Student: What is the starting design, and how does it sit on its target?

Tutor: It is an antibody Fv against a DUF2498 family protein from the Acinetobacter calcoaceticus/baumannii complex. All structures and binding effects here are computed predictions, not measurements.

Student: Here is the target sequence: MKLVTKKQLLEIANEMAQQQDEYFEGLILDGVEVMGGNFIFTGQGFSDGKGNVNIEKWALVELIIKKIEPVLRANYIIVG

And the starting Fv, numbered sequentially along each chain: VH: EVQLVESGGGLVQPGGSLRLSCAASGFDVDIHNMHWVRQAPGKGLEWVASIFLPQSSISYADSVKGRFTISADTSKNTAYLQMNSLRAEDTAVYYCARGQNRSFAYWGQGTLVTVSS VL: DIQMTQSPSSLSASVGDRVTITCRASQSIRSSLAWYQQKPGKAPKLLIYSASTLQSGVPSRFSGSRSGTDFTLTISSLQPEDFATYYCQQNRRRPYTFGQGTKVEIK

In silico complex, binder last:
């Protein structure tokens, strides 16, 4: 287990997300919290520019998080 | 400031081996994609290999699979390219690059590998 | 593998000219396209990523656009320092592939 800041974890998480088939340009994970031993991410890039959520992009983000969160949780602990 | 410095190039016979190094500063190799890209004299750019340590993700161009190995040593903040069974067509300047936004945003100066009998 | 076909292979232009370079992908890469500039004896320099996003520190006379699998790099008013070779690169799927390059020469 490696100790990381939230900023470092987000850098890793964004790199992992960019490698997924579901990734789309403009997706940015910009926040992370620990809840119940899991990482809960927030992000940008899935609105239509008018404030509405693009449901297809949101579904892609959910698939990406489902793939990357378990790997991150198994290898990293947030400190500070 | 992000810097990448390649070393280890030189003249080698066909069938020989070389190990290239990419010393990184201003960032950690253990949280960024690292790449090797080569350019034969007077030719275009060819991607060779990538490593992303957080996912244990390594990939190679078909032209080098089985002969080249990319690795990284986080304690030295350095990426490596072990090149075995070298061929004349491997003659090139080898660049190390760091990924950002799926693109190669930072590059080293390159190191020349010449494979000649 | 995804082939990137770049045109023209070379062009001659004068300072102040509008220059357009095109790159076509053999299949959809969405917007996963970068443009690089390379001068003799130097490493490539990233100009544009994600088809149209200008890299930090790159002059605004450079722009990129996408229409389907066709991508365009435009230099709105060519400057003396822009005489170089330009490469497109897809980064949607490995192996990452480059166009063959476009050499921009002084007329």
């Amino acid at each position: 287990m490696k100790l990381v800041t939230k900023k470092q974890l987000l850098e890793i998480a964004n790199e992992m997300a960019q490698q997924q088939d579901e990734y789309f340009e403009g997706l940015i994970l910009d926040g992370v919290e620990v809840m119940g031993g899991n990482f809960i991410f927030t992000g940008q890039g899935f609105s239509d520019g008018k404030g509405n959520v693009n449901i297809e992009k949101w579904a892609l983000v959910e698939l990406i998080i489902k793939k990357i969160e378990p790997v991150l949780r198994a290898n990293y602990i947030i400190v500070g | 400031e992000v810097q990448l410095v390649e070393s280890g190039g030189g003249l080698v016979q066909p069938g020989g081996s070389l190990r290239l190094s990419c010393a990184a500063s201003g960032f950690d190799v253990d949280i960024h994609n690292m790449h090797w890209v080569r350019q034969a004299p007077g030719k275009g750019l060819e991607w060779v290999a990538s490593i992303f340590l957080p996912q244990s993700s390594i990939s190679y161009a078909d032209s080098v699979k089985g002969r080249f190995t990319i690795s990284a040593d986080t304690s030295k903040n350095t990426a490596y390219l072990q090149m075995n069974s070298l061929r004349a067509e491997d003659t090139a300047v080898y660049y190390c690059a760091r990924g950002q936004n799926r693109s190669f945003a930072y590059w080293g100066q390159g190191t020349l590998v010449t494979v000649s009998s | 593998d995804i082939q990137m076909t770049q045109s023209p292979s070379s062009l001659s232009a004068s300072v102040g000219d509008r220059v357009t370079i095109t790159c076509r992908a053999s299949q959809s890469i969405r917007s996963s396209l970068a443009w690089y500039q390379q001068k003799p004896g130097k490493a490539p320099k990233l100009l544009i990523y994600s088809a149209s996003t200008l890299q930090s520190g790159v002059p605004s006379r450079f722009s990129g656009s996408r229409s389907g699998t066709d991508f365009t790099l435009t230099i709105s008013s060519l400057q003396p320092e822009d005489f170089a070779t330009y490469y497109c690169q897809q980064n949607r799927r490995r192996p990452y592939t480059f166009g063959q390059g476009t050499k921009v020469e002084i007329k």

Which parts meet?

Tutor: Heavy-chain Ile31, Asn33, Phe52, Pro54 and Gln55 cover a target helix bearing Glu11, Ile12, Glu15, Met16 and Gln19. Heavy-chain Asp30 and Arg102 form salt bridges with target Lys2 and Glu25, respectively. The light chain makes polar contacts with the target loop carrying Asp21, Tyr23 and Glu25.

Student: What happens with heavy-chain P54R and R102I plus light-chain S50T?

Tutor: This candidate is far less likely to bind, by the model. Pro54 lay against target Ile12, Arg102 paired with Glu25, and Ser50 hydrogen-bonded to that glutamate. No reliable pose emerges. Placing a charge beside a hydrophobic residue and removing a salt bridge are both plausible costs, but the changes cannot be separated.

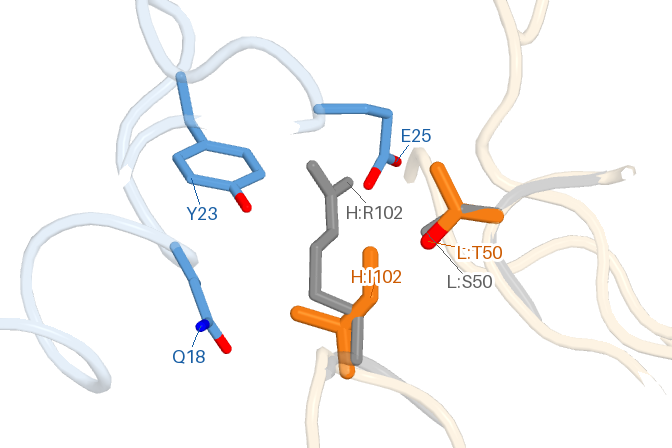
Heavy-chain R102I and light-chain S50T, overlaid on the earlier pose near target Gln18, Tyr23 and Glu25, with old side chains gray, new ones orange and target residues blue. The close-ups each come from a single predicted structure, whose polar contacts are dashed; only those that persist from model to model count as bonds in the text.

Student: And heavy-chain N33S with R102K?

Tutor: The pair is predicted to bind much more tightly, making this the running best. Ser33, in CDR-H1, keeps asparagine's hydrogen bond to target Glu15 and adds one through the backbone. Lys102, in CDR-H3, retains arginine's contacts with Gln18, Tyr23 and Glu25 and adds a backbone hydrogen bond to Gln18. Heavy-chain His32 also meets target Glu11. Smaller side chains may let the loops settle closer, though neither change can be credited alone.

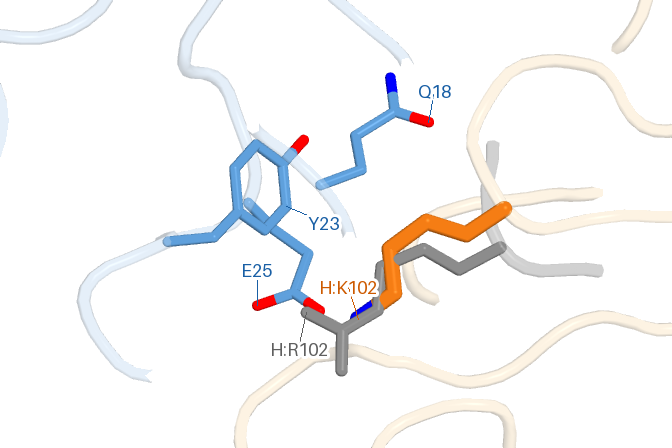
Heavy-chain R102K with target Gln18, Tyr23 and Glu25.

Student: What about heavy-chain F52Q?

Tutor: It is predicted to be highly deleterious. The CDR-H2 phenylalanine spans target Glu15, Met16 and Gln19, and with glutamine the model finds no convincing placement. A flexible polar chain probably cannot replace that broad hydrophobic face.

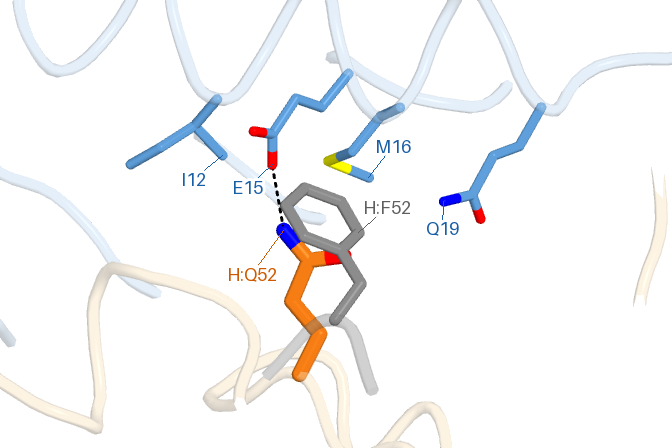
Heavy-chain F52Q with target Ile12, Glu15, Met16 and Gln19.

Student: How does heavy-chain Q55W fare?

Tutor: It is predicted to be beneficial and joins the running best. Glutamine reached only target Met16, whereas tryptophan also contacts Ile68 and Val71 on another helix. Its large ring likely buries a hydrophobic patch that was left uncovered. Nearby, heavy-chain Ser57 gains a hydrogen bond to target Gln19.

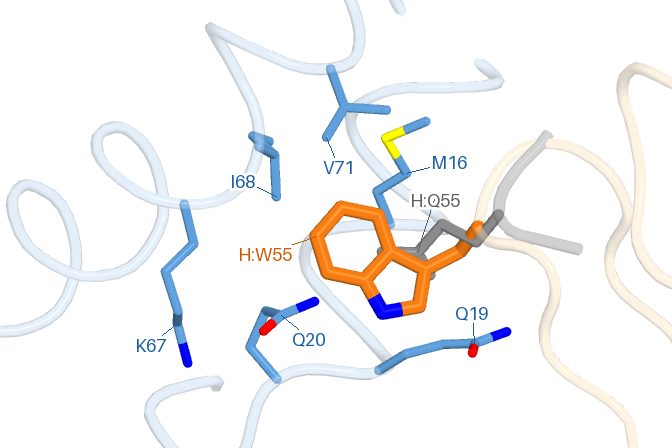
Heavy-chain Q55W with target Met16, Gln19, Gln20, Lys67, Ile68 and Val71.

Student: What of heavy-chain I31F with light-chain S50R?

Tutor: That candidate is far inferior by the score. Ile31 rests against target Lys2, Gln8 and Ile12, and phenylalanine trades Lys2 for Val4. Arg50 presses against target Glu25, which serine only grazed, but forms no salt bridge. Either bulkier residue may fit poorly, though the contacts leave the size of the drop unexplained.

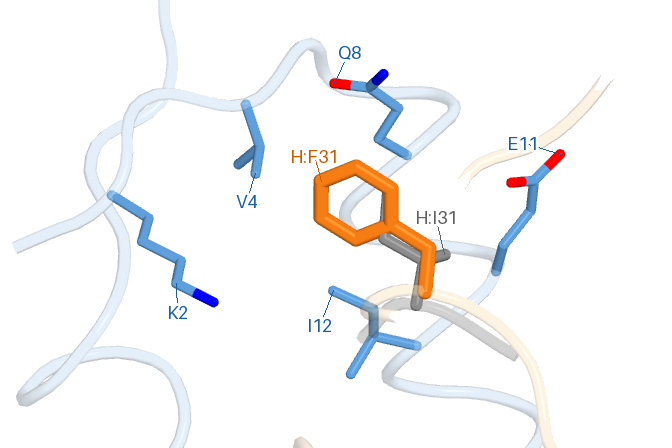
Heavy-chain I31F with target Lys2, Val4, Gln8, Glu11 and Ile12.

Student: Suppose we take heavy-chain F52Y and S57Q.

Tutor: Together they are predicted to bind much more weakly. Tyrosine keeps the ring's contacts and adds hydrogen bonds to the backbone of target Ile12 and Met16. Gln57 loses serine's bond to target Gln19, which light-chain Arg94 now engages. Burying a hydroxyl may cost more than its bonds repay, or the longer Gln57 may be responsible.

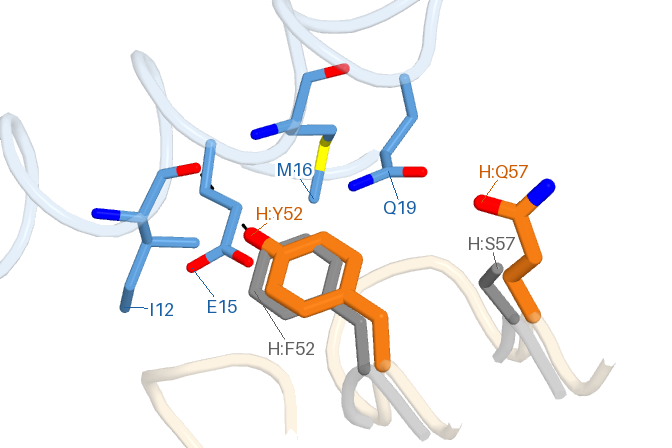
Heavy-chain F52Y and S57Q with target Ile12, Glu15, Met16 and Gln19.

Student: And heavy-chain I31L with G99R?

Tutor: The combination is predicted to be harmful. Leu31 keeps target Gln8 and Ile12 but loses Lys2. Arg99 forms a salt bridge with target Glu15, which glycine scarcely reached. Meanwhile, heavy-chain Ser33 loses its backbone bond to Glu15 and Phe52 loses target Gln19, so the new bridge may come at its neighbours' expense.

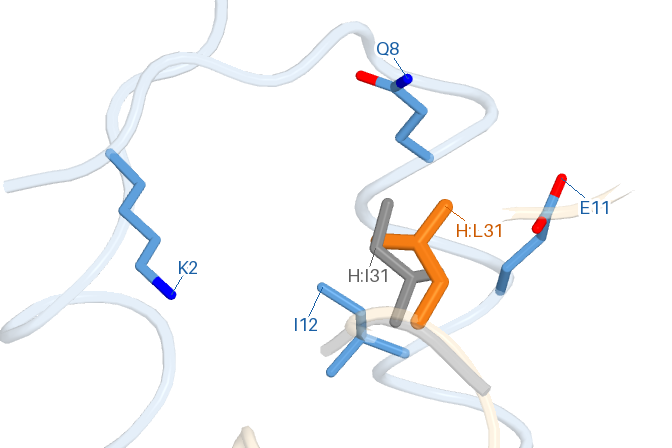
Heavy-chain I31L with target Lys2, Gln8, Glu11 and Ile12.

Student: What do heavy-chain S33N and F52T do?

Tutor: By the model, they make binding much less likely. Both the serine that bonds twice to target Glu15 and the ring over Met16 are replaced, and no dependable pose remains. Asn33 was compatible with the starting pose, so losing the ring is the stronger suspect, as F52Q also suggests.

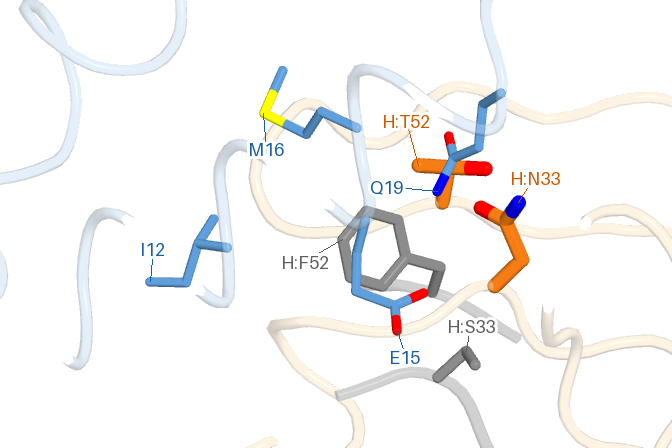
Heavy-chain F52T and S33N with target Ile12, Glu15, Met16 and Gln19.

Student: How about light-chain R94T?

Tutor: It is predicted to be neutral, and the running best stands. This CDR-L3 arginine only brushes target Gln19, and threonine makes no lasting contact, so apparently little is at stake.

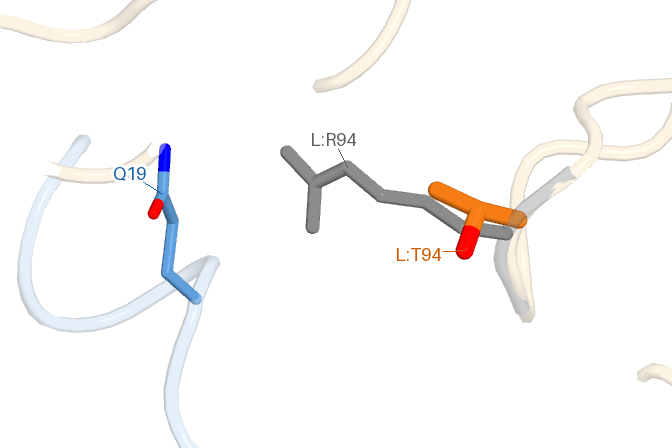
Light-chain R94T with target Gln19.

Student: And heavy-chain D30E with light-chain S32T?

Tutor: The predicted effect is very harmful. Glu30 preserves the salt bridge to target Lys2, while Thr32 keeps serine's hydrogen bond to target Glu25 and adds a backbone one. However, heavy-chain Lys102 loses both its Glu25 salt bridge and its Tyr23 contact. Even conservative changes may disturb a neighbour, though either could be the cause.

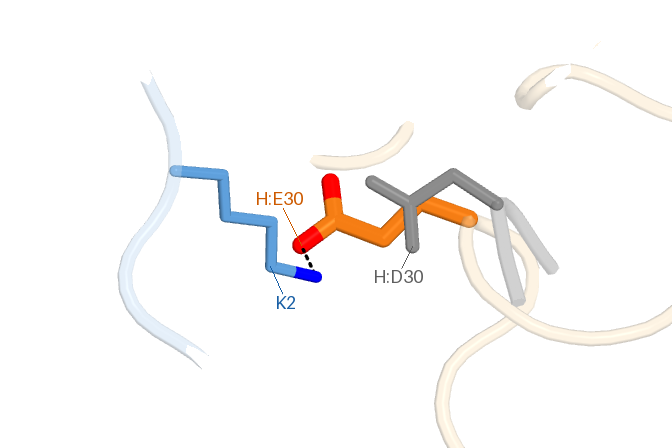
Heavy-chain D30E with target Lys2.

Student: What follows from heavy-chain I31V with light-chain S32A and R94D?

Tutor: This candidate is predicted to bind more weakly. The shorter Val31 reaches only target Ile12, giving up Lys2 and Gln8. Ala32 touches target Glu25 but lacks serine's hydrogen-bonding hydroxyl, and heavy-chain Lys102 again loses its salt bridge. Asp94 has no stable contact where arginine had little, so the other two changes seem likelier causes.

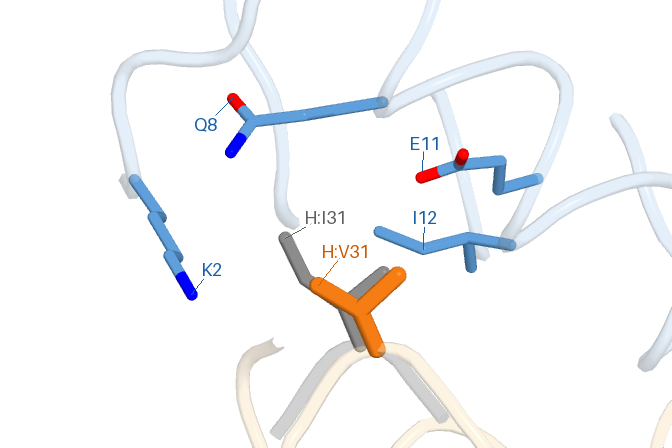
Heavy-chain I31V with target Lys2, Gln8, Glu11 and Ile12.

Student: What about heavy-chain N101Q with light-chain R30Y?

Tutor: The pair is inferior by the score. Heavy-chain position 101 only skims target Gln18 with either residue. Arg30 hydrogen-bonded to the backbone of target Tyr23, whereas tyrosine finds no steady partner. A long, positive side chain probably suits this acidic loop better.

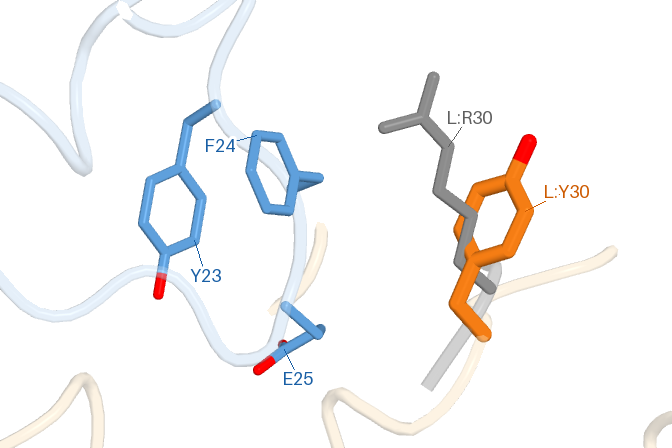
Light-chain R30Y with target Tyr23, Phe24 and Glu25.

Student: And heavy-chain I31L alone?

Tutor: It is predicted to be strongly deleterious. Leucine again keeps target Gln8 and Ile12 but loses Lys2. It is isoleucine's size with a different branch point, which suggests that shape matters here. The drop was smaller alongside G99R, so that arginine may have partly compensated.

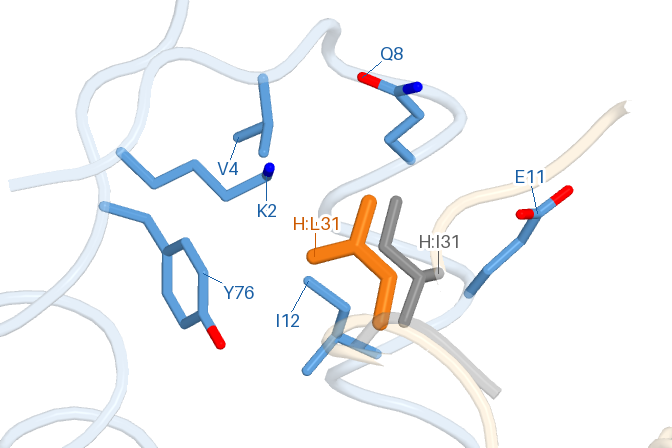
Heavy-chain I31L with target Lys2, Val4, Gln8, Glu11, Ile12 and Tyr76.

Student: What does heavy-chain P54I do?

Tutor: The model makes it far less likely to bind. Proline sat against target Ile12, and isoleucine yields no trustworthy pose despite being hydrophobic. Proline's compact ring may hold CDR-H2 in shape, which would also fit the candidate containing P54R.

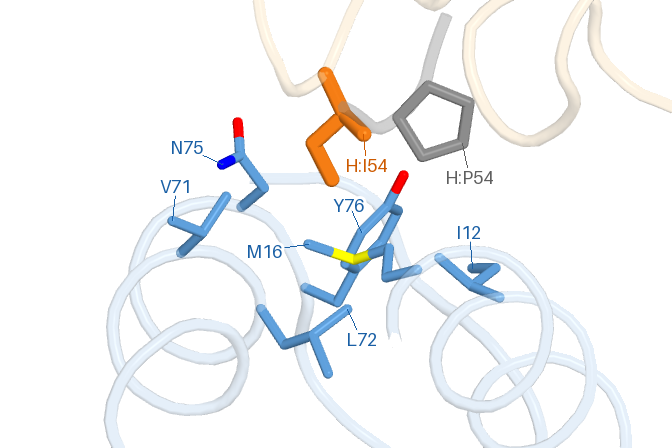
Heavy-chain P54I with target Ile12, Met16, Val71, Leu72, Asn75 and Tyr76.

Student: And light-chain S31G, S50G and R94T?

Tutor: The trio is predicted to be helpful and becomes the running best. Ser31's contact with target Glu25 fades with glycine, position 50 stays marginal there, and Thr94 gives up arginine's faint touch on Gln19. Light-chain Arg92 gains a hydrogen bond to the backbone of target Asp21. Since R94T alone was neutral, the glycines may help by easing crowding around Glu25, but the contacts do not settle this.

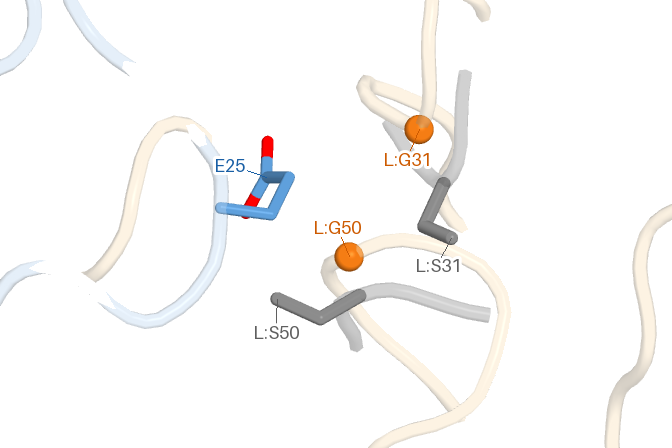
Light-chain S31G and S50G with target Glu25.

Student: Which design is best overall?

Tutor: That one, carrying heavy-chain N33S, Q55W and R102K with light-chain S31G, S50G and R94T. It is predicted to bind much more tightly than the start, with a confidently modelled interface.

Its sequence is: VH: EVQLVESGGGLVQPGGSLRLSCAASGFDVDIHSMHWVRQAPGKGLEWVASIFLPWSSISYADSVKGRFTISADTSKNTAYLQMNSLRAEDTAVYYCARGQNKSFAYWGQGTLVTVSS VL: DIQMTQSPSSLSASVGDRVTITCRASQSIRGSLAWYQQKPGKAPKLLIYGASTLQSGVPSRFSGSRSGTDFTLTISSLQPEDFATYYCQQNRRTPYTFGQGTKVEIK

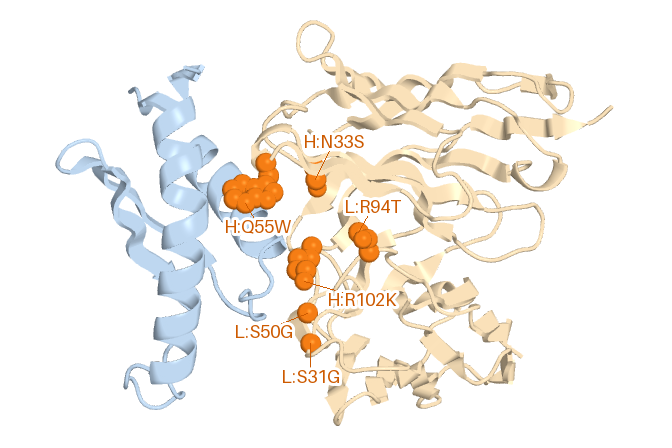
The final complex, with the target pale blue, the binder pale orange and side chains differing from the start as orange spheres.

Student: So what does this target want from a binder?

Tutor: The predictions favor hydrophobic cover from the heavy chain: Ile31 and Pro54 against target Ile12, Phe52 over Met16, and a large aromatic at 55 reaching Ile68 and Val71. Around these, they favor heavy-chain Asp30 paired with target Lys2, small hydroxyl residues at 33 and 57 for Glu15 and Gln19, and Lys102 along Gln18 and Tyr23.

On the light chain, they favor arginines at 30 and 92 bonding to the backbone of the target's acidic loop, Ser32 bonding to Glu25, and probably glycines at 31 and 50. Position 94 tolerates threonine. They argue against replacing heavy-chain Ile31, Phe52 or Pro54, adding bulk around target Glu25, or gaining a polar bond at the cost of neighbouring contacts.